# Nanobody edits against a bacterial MORN repeat variant

The site on this bacterial MORN repeat variant poses a mixed chemical problem. Its strands expose tryptophans, tyrosines and histidines, while arginines and lysines lie among them and in the adjoining loops. A binder must cover flat rings while accommodating long, positively charged side chains.

Target sequence: MEQSKPEDYVHYHKDGSVWARGQTRDGVPTGYWEWFRRDGVRMRSGYFERGEQVGEWTTYDRNGAIHKVTVIKPGKRS

Starting nanobody (VHH): QVQLQESGGGLVQAGESLRLSCAASGGTSSLDIMGWFRQAPGKEREFVASIDAVDDDTYAMDFVKGRFTISRDNSKNTLYLQMNSLKPEDTAVYYCAASNKAPIDFKERWFNYWGQGTQVTVSS

Predicted structure:
């Protein structure tokens, strides 16, 4: 069965600024994703594989500096 | 395992206020988002409001904007929904919900922890 190609996806805050962006495949998030505050400062970044969070996930403070880095290992989710 | 428990529901008259609480326990440091959904009799469960765990940024649906306020007490892992100017159409079971996934929209499927619900009944 052939998989569809990834498509760009953006979800917006009510004021029209970007809240989340990345790619989906068949409506399922994949690859690198970023989340933003209403002022455009990045809030979170990380990776999906077939809708599951994988790899490094980073949160950022309101100045854009790294706040916390979490490494998500396969099969280690609550 | 994250566990959620709602409280504060009840019977009130139209125009009155209620404050719902949701106590979260069992690994809450991993949560990315918390929120409230509601389900009226015979209807699908619908998103009401959410709060982001990183910096308490909030989002609420237009049908409750200006009347309901979501907030959180991080030191106690308690989520609140202040409901003012209640209308009979707000009658529903209200559910606390949370996710340790980074949601890409506010659909129900992104919330993987759920409370049992608390009934809110608004009489005319």
């Amino acid at each position: 069965m052939e998989q569809s190609k990834p498509e760009d996806y953006v979800h917006y805050h009510k004021d029209g600024s970007v809240w989340a962006r990345g790619q989906t495949r068949d409506g399922v998030p994949t690859g690198y994703w970023e989340w933003f505050r209403r002022d455009g400062v990045r809030m979170r970044s990380g990776y999906f594989e077939r809708g599951e969070q994988v790899g490094e996930w980073t949160t950022y403070d309101r100045n854009g500096a790294i706040h916390k880095v979490t490494v998500i290992k396969p099969g280690k989710r609550s | 395992q994250v566990q959620l428990q709602e409280s504060g529901g009840g019977l009130v008259q139209a125009g009155e206020s209620l404050r719902l609480s949701c106590a979260a326990s069992g690994g809450t440091s991993s949560l990315d988002i918390m929120g409230w959904f509601r389900q009226a009799p015979g209807k699908e469960r619908e998103f009401v409001a959410s709060i982001d765990a990183v910096d308490d940024d909030t989002y609420a649906m237009d049908f409750v904007k200006g009347r309901f306020t979501i907030s959180r007490d991080n030191s106690k892992n308690t989520l609140y929904l202040q409901m003012n100017s209640l209308k009979p159409e707000d009658t529903a079971v209200y559910y606390c919900a949370a996710s340790n996934k980074a949601p890409i929209d506010f659909k129900e499927r992104w919330f993987n922890y759920w409370g049992q619900g608390t009934q809110v009944t608004v009489s005319s």

Numbering is sequential along each chain and follows no antibody scheme. All structures and binding effects here are model predictions, and experiments might show otherwise.

At the start, the binder's CDR3 lies on an aromatic patch: A102 against target W35 and W57, I104 against P29, W33 and F48, and F106 against W19. Aspartates in CDR1, CDR2 and the framework pair with target K14, R37, R38, R44 and R62. Each trial makes one edit to the running best, initially this design.

## 1. D52S in CDR2

D52S leaves computed binding about level and is not kept. The binder's aspartate rests on target M43 and forms a salt bridge with R44, whereas serine only grazes M43. New CDR3 contacts may compensate: A102 meets target R44, and D105 lies against H11 and hydrogen-bonds to Y9.

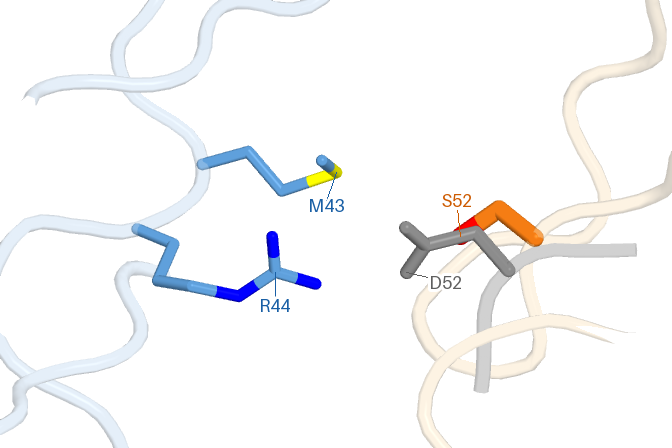
D52S beside target M43 and R44, with the old side chain in gray, the new one in orange and target residues in blue. Each close-up shows one of several predicted models, with close polar atoms joined by dashes; the text counts only contacts that most of the models share.

## 2. V54F in CDR2

With V54F the modelled interaction is essentially unchanged, so valine stays. Both side chains lean on target T59. Nearby, contacts are traded: binder D57 gains a salt bridge with target R62, binder Y59 moves from target K14 to H13, and binder D62 loses its pairing with K14. The larger ring brings no evident net benefit.

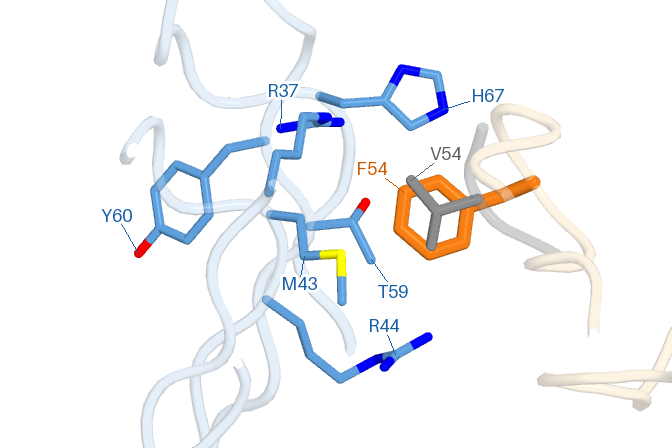
V54F among target R37, M43, R44, T59, Y60 and H67.

## 3. D105M in CDR3

D105M is expected to be a weaker binder and is dropped. The aspartate only brushes target Y9, H11 and W19, yet with methionine the model cannot place the binder confidently. So little contact does not explain the loss, though D105 may support the loop between I104 and F106.

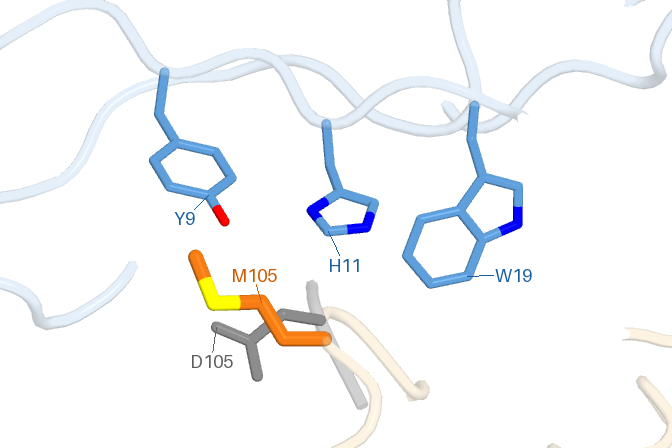
D105M, laid onto the earlier design's pose, with target Y9, H11 and W19.

## 4. D105I in CDR3

D105I is less likely to bind, by the model, and is rejected. A branched hydrocarbon might seem suited to the rings of target Y9, H11 and W19, but no reliable pose emerges. Like methionine, isoleucine removes the aspartate's charge and its ability to accept strong hydrogen bonds.

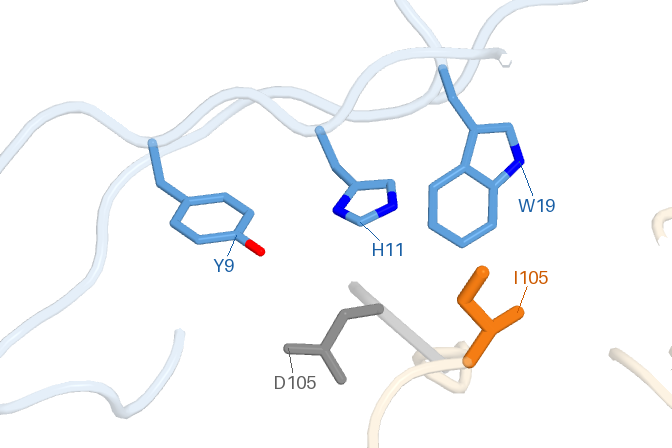
D105I near target Y9, H11 and W19, overlaid on the earlier design's pose.

## 5. V54L in CDR2

V54L is about equal by the score, and the starting design remains the running best. Leucine preserves valine's contact with target T59, while binder D52 comes off target M43 and binder D62 loses its salt bridge with K14. In this setting the extra carbon finds no new partner.

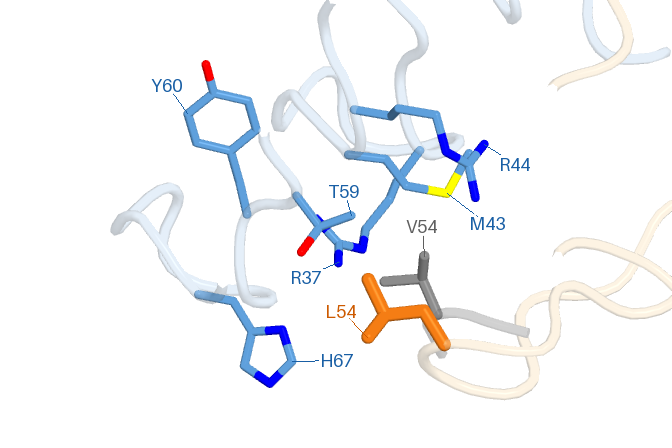
V54L with target R37, M43, R44, T59, Y60 and H67.

## 6. P103Y in CDR3

P103Y makes the modelled interaction weaker and is discarded. The proline's backbone hydrogen-bonds to target W35, while the tyrosine variant has no dependable placement. Proline restricts backbone rotation, so it plausibly holds this bond and the neighbouring A102 and I104 in position. Tyrosine's bulk could also interfere.

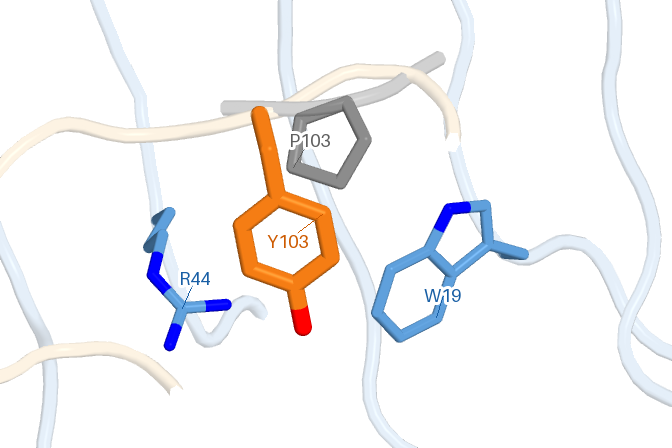
P103Y near target W19 and R44.

## 7. D52A in CDR2

D52A is about as likely to bind as the running best, by the model, and is not adopted. Like serine, alanine gives up the salt bridge with target R44 and hardly reaches M43. Binder A102 again meets R44, and the P103 backbone gains a hydrogen bond to target W19. The D52 charge appears dispensable, perhaps because binder D32 also pairs with R44.

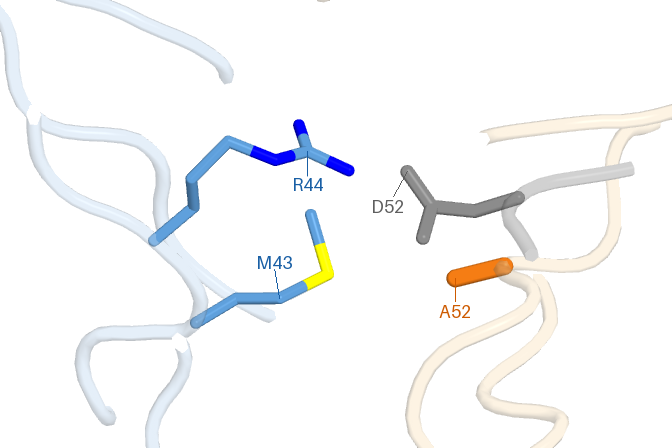
D52A beside target M43 and R44.

## 8. D55S in CDR2

Computed binding holds roughly steady with D55S, and the running best stands. The aspartate forms salt bridges with target R37 and R62, whereas serine merely skims R37 and Y60. Binder D57 gives up its pairing with target R38, settles against R37 and pairs with R62. This acidic neighbour seems able to take over part of the role of D55.

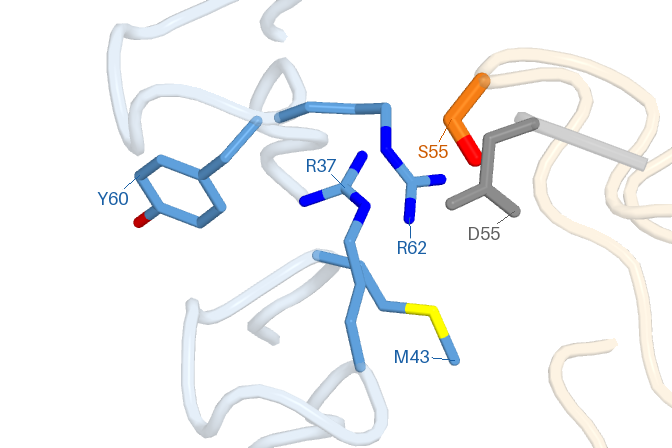
D55S among target R37, M43, Y60 and R62.

## 9. Y59Q in CDR2

Y59Q is expected to be a stronger binder and becomes the running best. The binder's tyrosine lies against target K14, while glutamine makes only light contact with H13, W19 and R38. The backbone hydrogen bond between binder D55 and target R62 also disappears. These contacts do not account for the gain, although a slimmer, flexible amide may suit this polar area better than a ring.

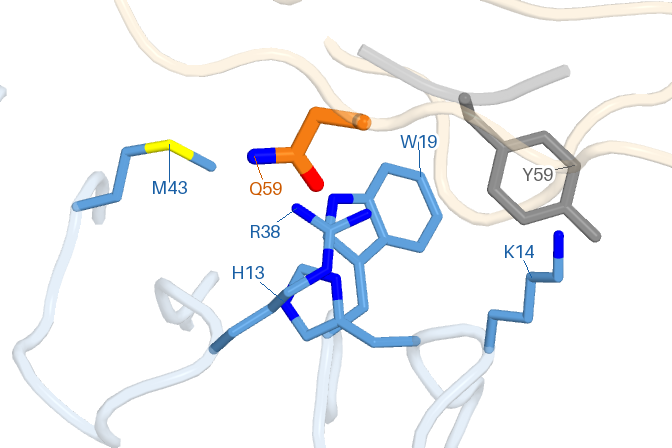
Y59Q with target H13, K14, W19, R38 and M43.

## 10. D55R in CDR2

Computed binding goes down with D55R, which is set aside. In the running best, the aspartate rests on target R37 and forms a salt bridge with it. Arginine puts a positive charge beside that same residue. It hydrogen-bonds to the backbone of target M43 and Y60, but binder D52 leaves M43 and V54 leaves target T59. Repulsion and crowding probably outweigh the new bonds.

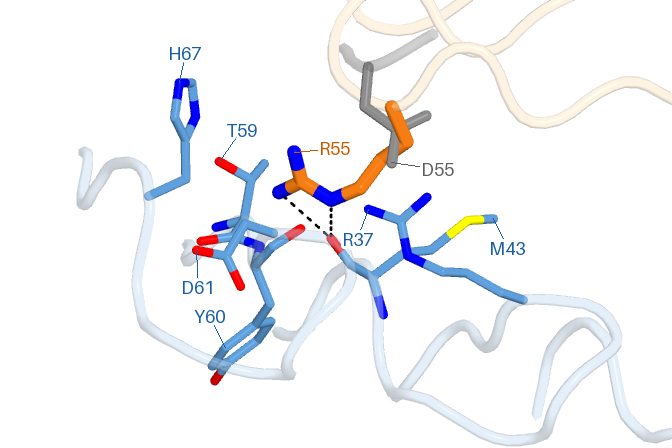
D55R among target R37, M43, T59, Y60, D61 and H67.

## 11. D105P in CDR3

D105P is expected to be a far weaker binder and is rejected. The aspartate's faint contacts with target Y9, H11 and W19 give way to an uncertain pose. Besides removing the carboxylate, proline eliminates a backbone NH and constrains the chain, which may distort CDR3.

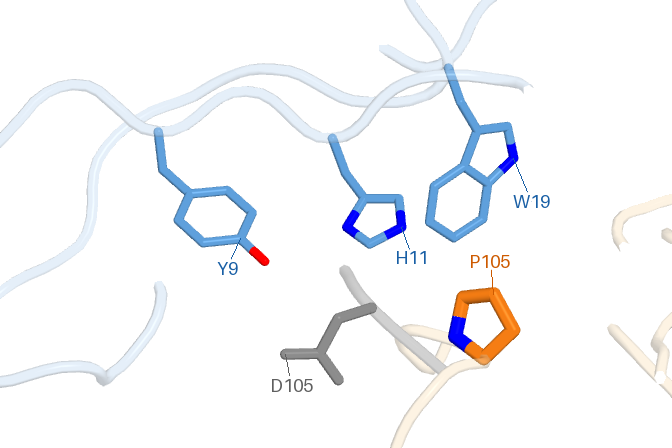
D105P, superimposed on the earlier design's pose, with target Y9, H11 and W19.

## 12. K101R in CDR3

K101R leaves the modelled interaction much as it is, so lysine is retained. The lysine sits near the like charge of target R77, while arginine avoids that approach and just reaches Q53. Any relief is too small to register, suggesting that this side chain contributes little.

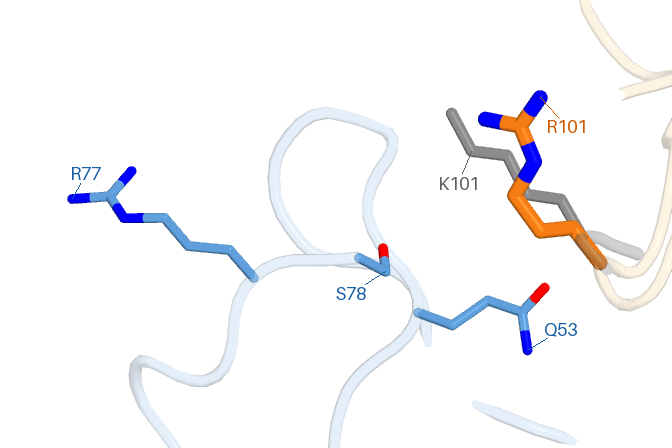
K101R near target Q53, R77 and S78.

## 13. D105L in CDR3

D105L is far inferior by the score and is not kept. Leucine resembles aspartate in shape but is nonpolar, and the model finds no convincing pose to replace the light contact with target Y9, H11 and W19. This points to polarity or charge, more than size, as what the position needs.

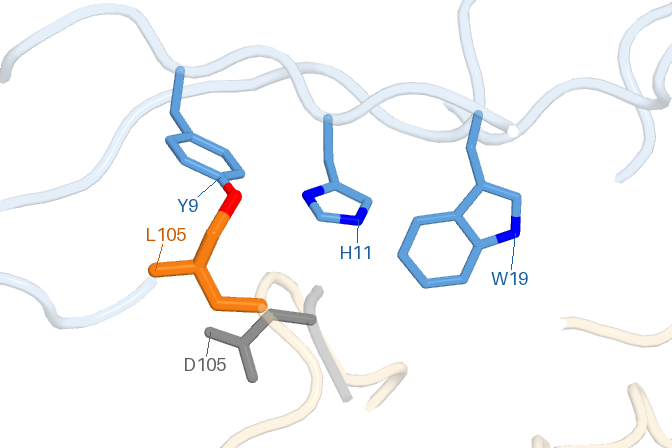
D105L beside target Y9, H11 and W19.

## 14. D55H in CDR2

The modelled interaction gets weaker with D55H, and the edit is dropped. Histidine loses the salt bridge with target R37, although it lies against R37 and M43 and hydrogen-bonds to the backbone of M43 and Y60. As with arginine, binder D52 comes off M43. Since serine is tolerated without a charge in the starting design, bulk is the likelier shared problem.

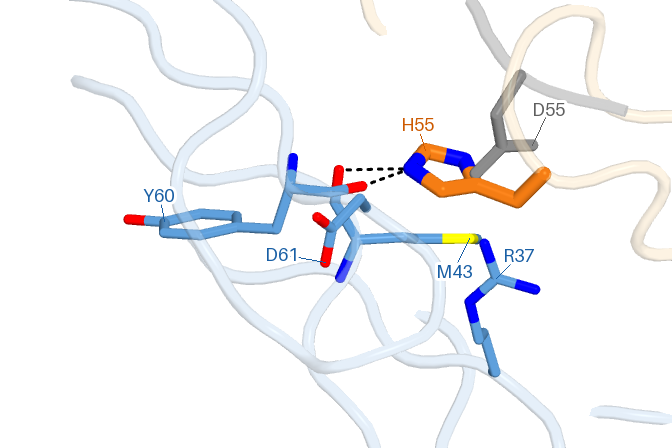
D55H with target R37, M43, Y60 and D61.

## 15. D105G in CDR3

D105G is a weaker binder by prediction, and aspartate stays. Glycine remains marginally in touch with target H11 and W19, and the backbone of binder I104 gains a hydrogen bond to Y9. Crowding can hardly explain a loss with the smallest residue, so the missing carboxylate or added flexibility is more plausible.

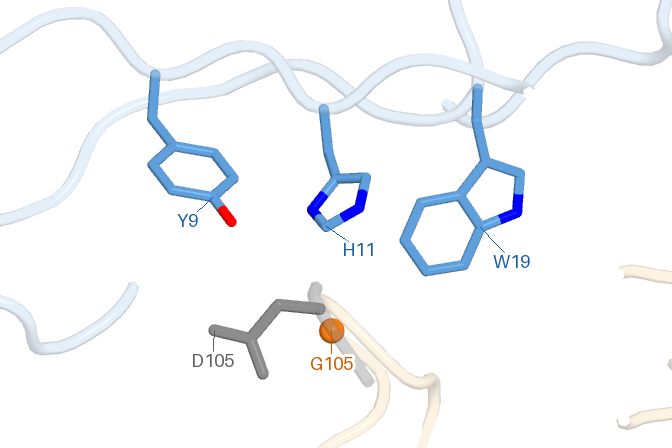
D105G near target Y9, H11 and W19.

## 16. D105W in CDR3

Computed binding goes down sharply with D105W, which is discarded. An indole could in principle stack on target Y9, H11 or W19, which aspartate scarcely reaches, but the variant cannot be positioned with confidence. Flexible, branched, cyclic, minimal and aromatic replacements all fare worse, and all lack the negative charge.

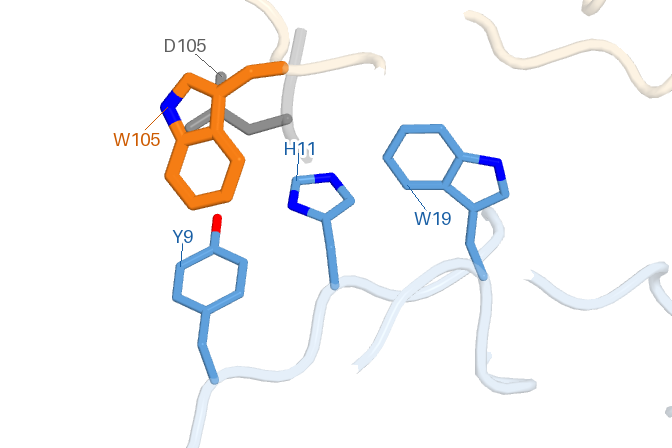
D105W, laid onto the earlier design's pose, beside target Y9, H11 and W19.

## 17. D55G in CDR2

D55G is more likely to bind, by the model, and joins Y59Q in the running best. Glycine surrenders the salt bridge with target R37 and hardly contacts it. Binder D57 now rests on target M43 and Q59 on H13, while A102 loses its backbone hydrogen bond to target Q53 and P103 its contact with W19. Glycine's backbone freedom may let CDR2 settle in a way that serine, arginine and histidine do not.

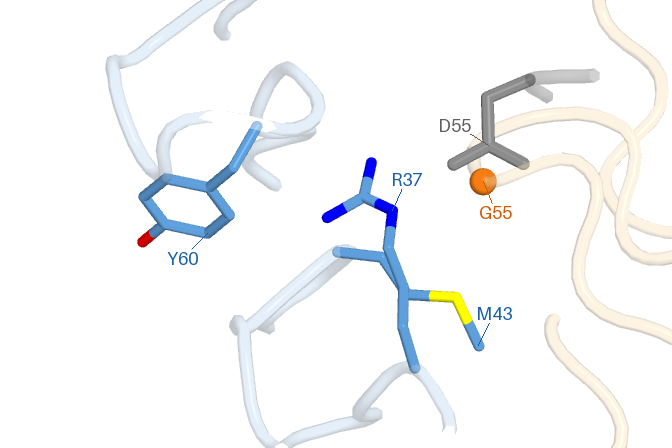
D55G with target R37, M43 and Y60.

## 18. V54L in CDR2

V54L is superior by the score and is carried forward. Valine sits against target M43 and T59, whereas leucine lightly touches R37, Y60, D61 and H67. Binder D56 gains a salt bridge with target R37 and contact with R62, and the S29 backbone hydrogen-bonds to target K68. Binder D52 loses its salt bridge with R44, and Q59 its hydrogen bond to H13. The same edit is neutral in trial 5, so its benefit appears to depend on G55, Q59 or both, perhaps through a repositioned loop.

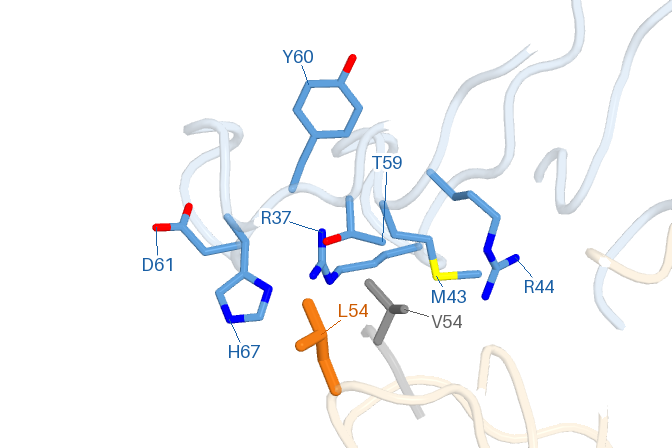
V54L among target R37, M43, R44, T59, Y60, D61 and H67.

## What the predictions favor

The overall best design carries V54L, D55G and Y59Q. It is expected to be a far stronger binder than the start, and its interface is modelled with confidence.

Final sequence: QVQLQESGGGLVQAGESLRLSCAASGGTSSLDIMGWFRQAPGKEREFVASIDALGDDTQAMDFVKGRFTISRDNSKNTLYLQMNSLKPEDTAVYYCAASNKAPIDFKERWFNYWGQGTQVTVSS

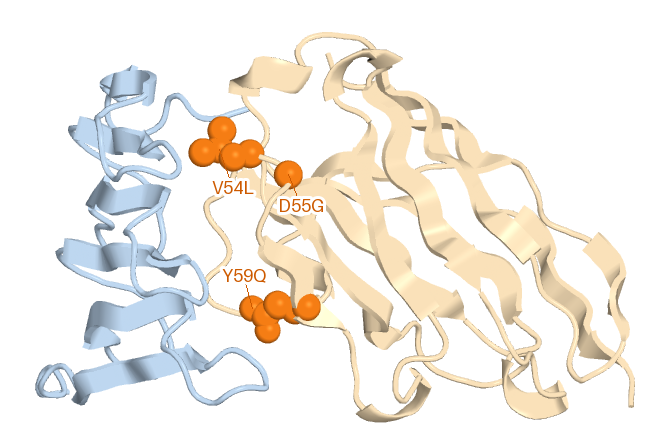
The whole final complex, with the target in pale blue, the binder in pale orange and side chains that differ from the start as orange spheres.

On the aromatic patch, the predictions favor a largely nonpolar CDR3. Binder A102 covers target W35 and W57, I104 meets Y9, P29, W33 and F48, F106 lies on H11 and W19, and W110 on P29 and F48. These binder residues are not varied, so their importance is inferred from contacts. Proline is preferred over tyrosine at 103, and aspartate over every replacement tried at 105, despite its sparse contacts.

The target's basic residues are met by acids: binder D32 with target R44, D56 with R37 and R62, and D62 with K14. Binder D57 and T58 add hydrogen bonds around target H13 and R38, and N100 bonds to R77 and S78. Not every salt bridge is needed, since position 52 tolerates serine or alanine and computed binding improves with glycine at 55.

In CDR2, the predictions favor that glycine, glutamine at 59 and, with both in place, leucine at 54. They disfavor bulky or positive side chains at 55 beside target R37, and any hydrophobic substitute for D105 chosen simply because target rings lie nearby.